Designing a minibinder for a RimI-like acetylase

An arginine near the end of a helix is the landmark of this site on the ribosomal protein S18 acetylase RimI-like enzyme from Pseudonocardiaceae. The starting design, a 91-residue minibinder, meets it with hydrogen bonds and a salt bridge. All structures and binding outcomes here are computed predictions, and none comes from an assay.

Target sequence: MHTQSISFGRLASEAWPGLHTREVDGWLVRTAGGVTNRANSVLAEQSPTDLEAALTEVERHYARLGQPSVFQVGPDSRPTNLDEVLAARGYRIVTPVHGQTAPIPTALAALGEQTRHPVVTDHPTETWLDLHWAESGRTDPAGRFITHQILTAVPAGYANLNDQALARGALVRDWVGIFGMWVDPAARGQGLARAVLAGLLHWAADRGATHAFLQVMEQNTVAQRLYASAGFSTVSRYHYRVLDQP

Starting binder: MKEELEKILDEFFEETKDLRKSSEYNQKIYELYGRVYYAIKDSDNFEEKKKLLNKYLNKVHEAILDIDDEEELKKEVKEILEEYIDKVAKL

That arginine is target R64. Around it, the binder's second and third helices and the loop that follows engage a patch that includes target H20, R22, H61 and L65. They also reach another target helix, which carries F145 and Q149. Each variant is made from the best design so far, the incumbent, and compared with it. Substitutions are always in the binder.

1. Y37R and D66A. Y37, in helix 2, only grazes target H148, while D66, in helix 3, forms a salt bridge with target R22. What the pair produces, where the target is concerned, is far weaker predicted binding. The variant cannot be placed reliably on the target, so its contacts are unknown. Alanine cannot keep the salt bridge, and arginine may bring unwelcome positive charge toward target R144, but the two effects cannot be separated. The starting design remains the incumbent.

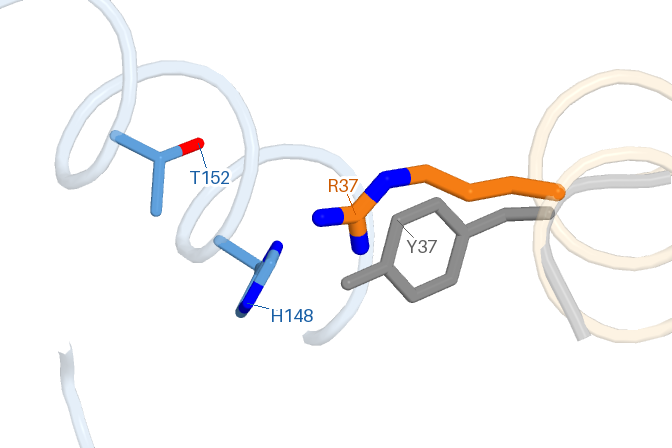
Y37R, laid onto the earlier design's pose beside target H148 and T152, with the old side chain gray, the new one orange and target residues blue. In every panel, a dashed line is a polar contact in that particular model; the text counts only contacts that most of the models share.

2. S22D and I64A. S22, in helix 2, rests against target R64 and hydrogen-bonds to its backbone. I64, in helix 3, bonds to the same arginine through its own backbone. Binding-wise, the variant is predicted to be severely impaired. D22 finds no lasting contact, and A64 only brushes target R64 and L65. The backbone hydrogen bonds from binder S23 and I67 to target R64, and from binder L65 to target R60, disappear. New packing against target G66 and A142 apparently fails to make up for a loosened hold around R64. Either substitution could be responsible, and both are dropped.

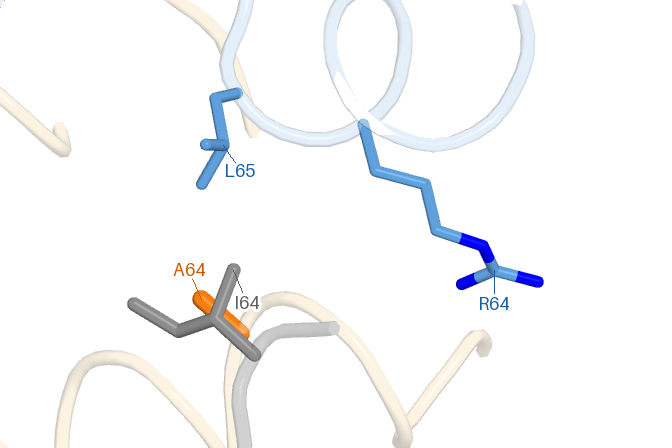
I64A beside target R64 and L65.

3. S23D and N26R. Both lie in helix 2, where S23 shares a backbone-to-backbone hydrogen bond with target R64 and N26 leans on target L65. Relative to the incumbent, the pair is predicted to strongly disfavor complex formation. D23 touches target G66 but loses the backbone bond, and binder S22 no longer rests against R64. R26 keeps the contact with target L65 and adds a hydrogen bond to its backbone. The larger, charged side chains may disturb the close fit at the end of the target helix. Neither is kept.

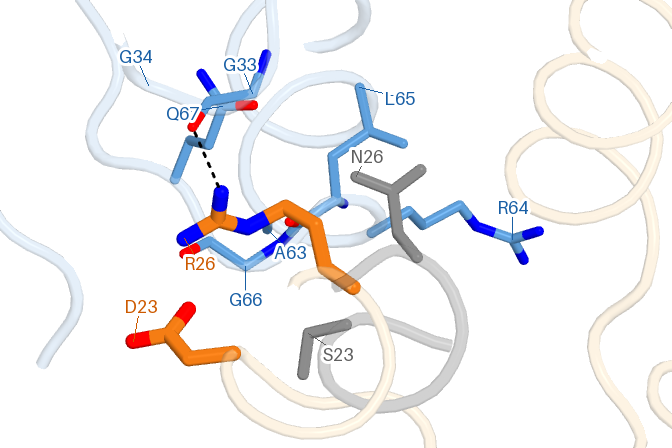
S23D and N26R with target G33, G34 and the stretch from A63 to Q67.

4. Y33F and L65I. Y33, in helix 2, lies against target F145 and Q149. Binder L65, in helix 3, nestles among target R22, H61 and L65, with a backbone hydrogen bond to target R60. In the prediction, this variant looks like a wash. F33 retains only the F145 contact, while I65 keeps all of leucine's partners. Binder S22 and S23 lose their hydrogen bonds to target R64, but N26 and I65 form new ones to it, which may balance the loss. The incumbent stands.

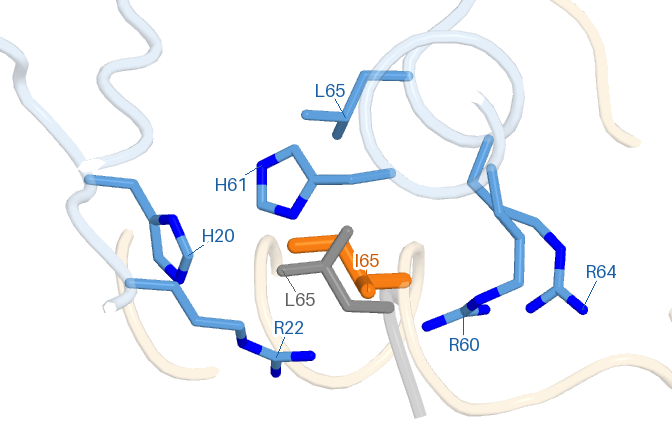
L65I among target H20, R22, R60, H61, R64 and L65.

5. L65A. This single substitution shortens the leucine that sits among target R22, H61 and L65. It greatly weakens predicted binding. Alanine keeps the backbone hydrogen bond to target R60 but none of the packing, and binder H61 also loses touch with target L65. A new hydrogen bond from binder Y37 to target H148 does not compensate. The likely reason is that a methyl group leaves this hollow unfilled. Leucine stays.

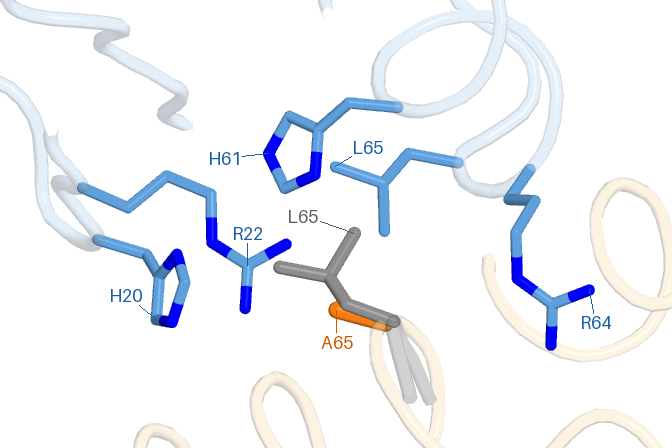
L65A with target H20, R22, H61, R64 and L65.

6. Y30N and K50N. Y30, in helix 2, presses against target G33 and I146, and K50, in helix 3, just reaches target T152. Evaluated computationally, the pair helps binding. N30 has only glancing contact with target G33 and A142, while N50 hydrogen-bonds to target Q149. Binder Y37 now lies against target R144 and hydrogen-bonds to H148, and binder Y38 meets target P141. The smaller side chains may let the binder settle more fully against this target helix, though neither can be credited alone. The variant becomes the incumbent.

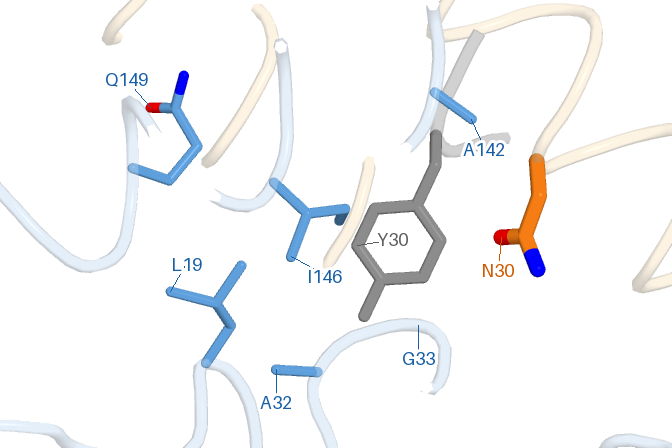
Y30N with target L19, A32, G33, A142, I146 and Q149.

7. Y33A. In the incumbent, the Y33 ring rests on target F145. What Y33A produces is tighter predicted binding. Alanine still touches F145 and no other contact changes, so the contacts do not explain the gain. One possibility is that a small side chain accommodates the target's ring with less crowding. Y33A is carried forward alongside Y30N and K50N.

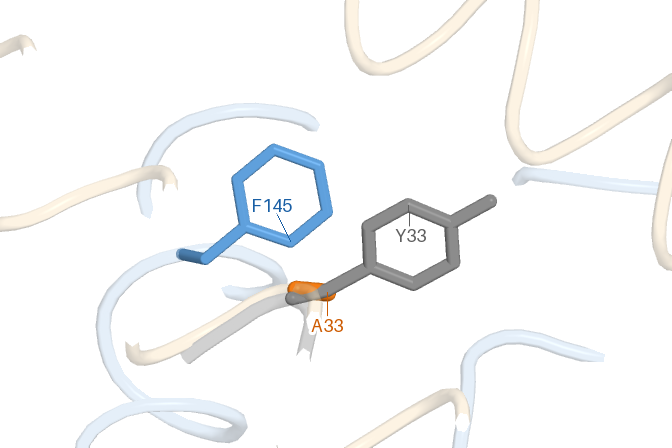
Y33A next to target F145.

8. L65F. An aromatic ring replaces the binder leucine that contacts target R22, H61 and L65. Binding-wise, the variant is computed to be essentially unchanged. F65 keeps those partners and adds target R64. However, binder E62 and D66 lose their salt bridges to target R22, and binder I67 loses its backbone bond to R64. The extra packing plausibly offsets the polar losses. The incumbent keeps its leucine.

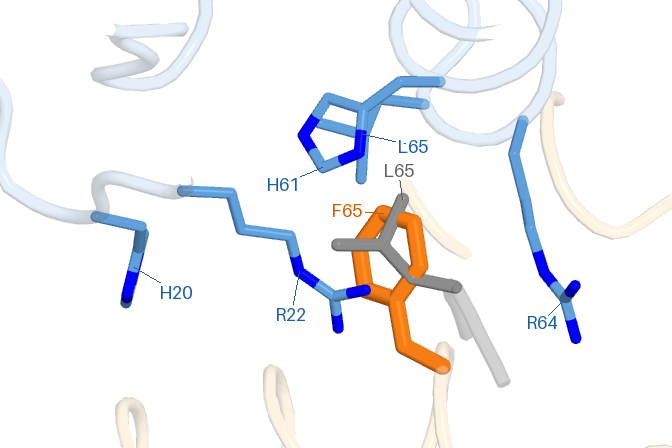
L65F among target H20, R22, H61, R64 and L65.

9. N50Y. Binder N50 sits against target F145 and hydrogen-bonds to target Q149 through both side chain and backbone. Relative to the incumbent, N50Y seems to disfavor complex formation in the model. Yet the tyrosine lies along target F145, H148 and Q149, and hydrogen-bonds to T152 and to the backbones of H148 and Q149. Binder N54 also gains a bond to Q149. These contacts do not account for the decline, although burying the hydroxyl might cost more in lost hydration than its bonds return. N50 stays.

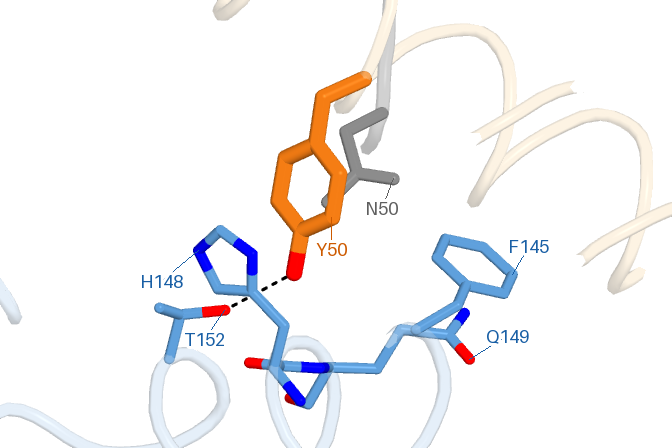
N50Y with target F145, H148, Q149 and T152.

10. G34S and Y37F. In helix 2, G34 skims target P141 and A142, while Y37 lies against target R144, F145 and H148 and hydrogen-bonds to the histidine. As modelled, the variant looks like neither a step forward nor a step back. S34 bonds to the backbone of P141 and touches A142 and F145. F37 loses the hydrogen bond and trades R144 for target Q149. Binder N54 gains a bond to Q149, and binder K41 is no longer near the like-charged R144, but binder Y38 and F46 lose their respective contacts with P141 and H148. Gains and losses may cancel, and neither substitution is kept.

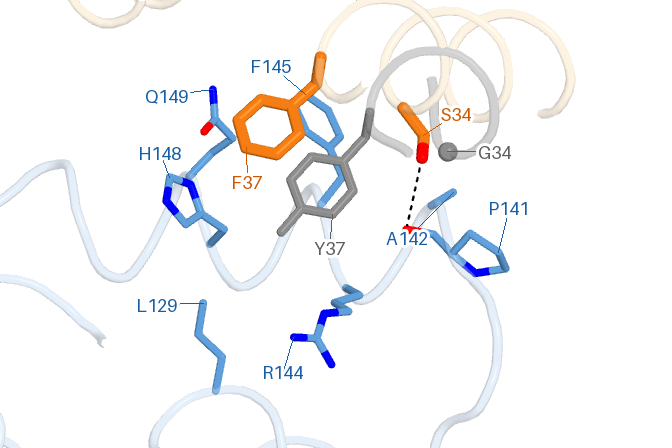
G34S and Y37F with target L129, P141, A142, R144, F145, H148 and Q149.

11. Y37F and I67V. The hydroxyl that bonds to target H148 is removed again, this time together with a trim of loop residue I67, whose backbone bonds to target R64. The pair leaves predicted binding about where it was. V67 preserves the backbone bond, which needs no particular side chain. F37 touches target F145, H148 and Q149, with the same neighboring shifts as in the previous variant. Together, these results suggest that the hydroxyl at binder position 37 is dispensable. The incumbent is retained.

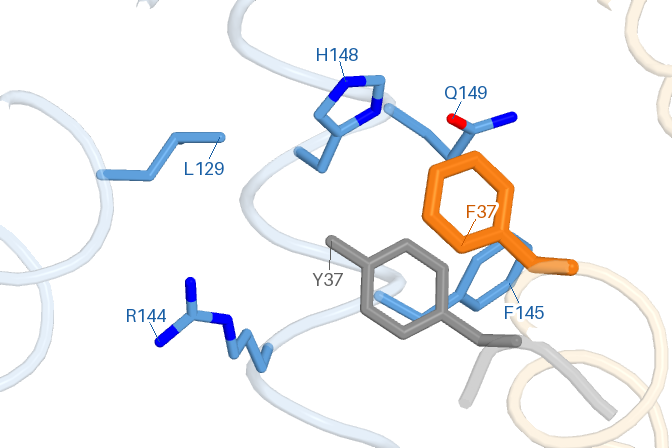
Y37F beside target L129, R144, F145, H148 and Q149.

12. E47N and N58Y. Both are in helix 3, where E47 makes marginal contact with target H148, and N58 with target L19 and H20. When binding is computed, the pair neither helps nor hurts. N47 has no persistent partner. Y58 covers L19 and H20 and hydrogen-bonds to the backbone of target T21. The contacts leave it unclear why this added surface brings no net benefit. Neither substitution is adopted.

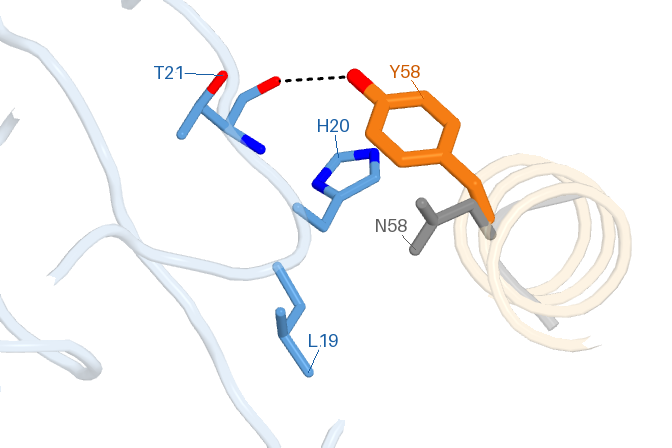
N58Y with target L19, H20 and T21.

13. A33S and E47Q. Binder A33 touches target F145, and binder E47 sits at the fringe of target H148. What these substitutions produce is practically unaltered predicted binding. S33 keeps the F145 contact, while Q47 makes no stable one. Serine is close to alanine in size, which fits the idea that smallness matters more than polarity at position 33. The incumbent stands.

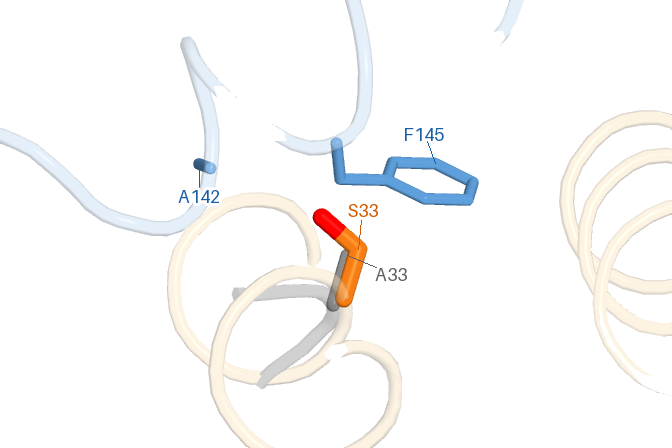
A33S beside target A142 and F145.

14. N50F and E62I. In helix 3, N50 touches target F145 and hydrogen-bonds to Q149, and E62 forms a salt bridge with target R22. Binding-wise, the variant is predicted to be about the same. F50 lies along target F145, H148 and Q149, and binder N54 takes over hydrogen bonding to Q149. I62 scarcely reaches R22. At target R64, binder L65 gains a backbone bond and binder S22 loses its packing. The contrast with N50Y hints that a ring at position 50 is tolerable without the hydroxyl, though E62I clouds the comparison. Neither is carried forward.

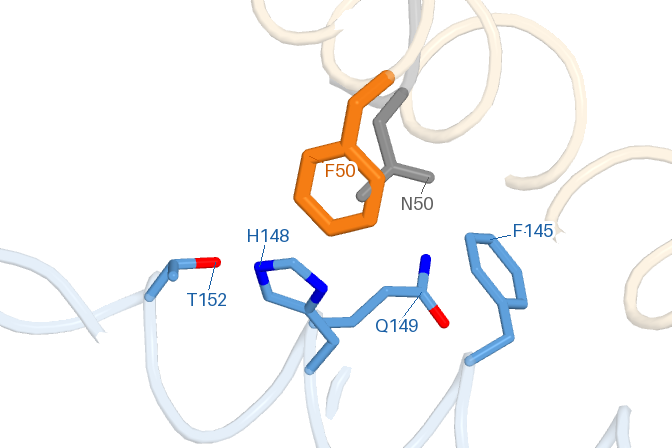
N50F with target F145, H148, Q149 and T152.

15. S23G. Binder S23 hydrogen-bonds to target R64, backbone to backbone. Relative to the incumbent, S23G is expected to leave complex formation largely unaffected. Glycine makes the same bond, suggesting that the main chain does the work here. The incumbent keeps its serine.

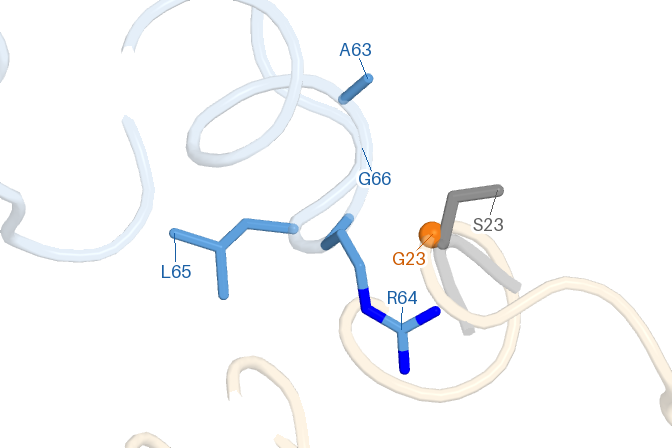
S23G beside target A63, R64, L65 and G66.

The best design overall is variant 7, which carries Y30N, Y33A and K50N. It is predicted to bind far better than the starting design, and its interface is modelled with confidence.

Final binder: MKEELEKILDEFFEETKDLRKSSEYNQKINELAGRVYYAIKDSDNFEEKNKLLNKYLNKVHEAILDIDDEEELKKEVKEILEEYIDKVAKL

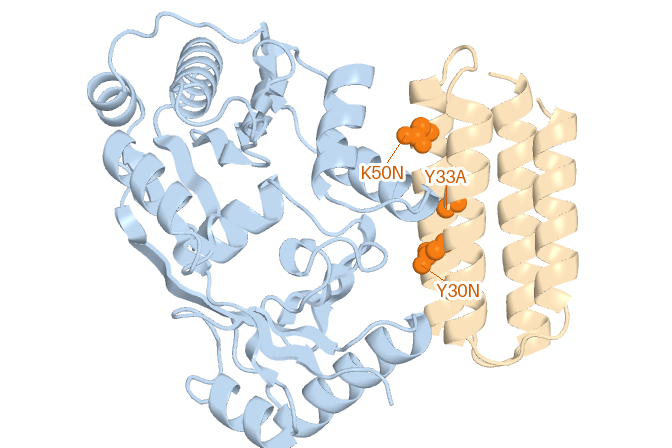
The whole final complex, with the target pale blue, the binder pale orange and the side chains that differ from the start as orange spheres.

The predictions favor a binder that holds both patches. Around target R64, they favor a close fit, with backbone hydrogen bonds from binder positions 23, 64 and 67, a serine at 22 and an aspartate at 68 to pair with the charge. Serine or glycine serves at 23. Binder position 65 needs a sizable hydrophobic side chain: leucine, isoleucine and phenylalanine all appear acceptable, whereas alanine is very costly. Binder E62 and D66 complement target R22, although their salt bridges can be lost without a net penalty when other contacts form.

Around target F145, the predictions favor a small residue at binder position 33 and asparagines at 30 and 50, whose benefit is seen only as a pair. Binder L53, L57 and an aromatic ring at 37, either tyrosine or phenylalanine, complete the packing against F145. The predictions argue against tyrosine at 50 and against the combinations Y37R with D66A, S22D with I64A, and S23D with N26R, each of which introduces a charged side chain. Enlarging a side chain to add contacts brings no predicted gain in these variants, and the improvements come with smaller residues facing the F145 helix.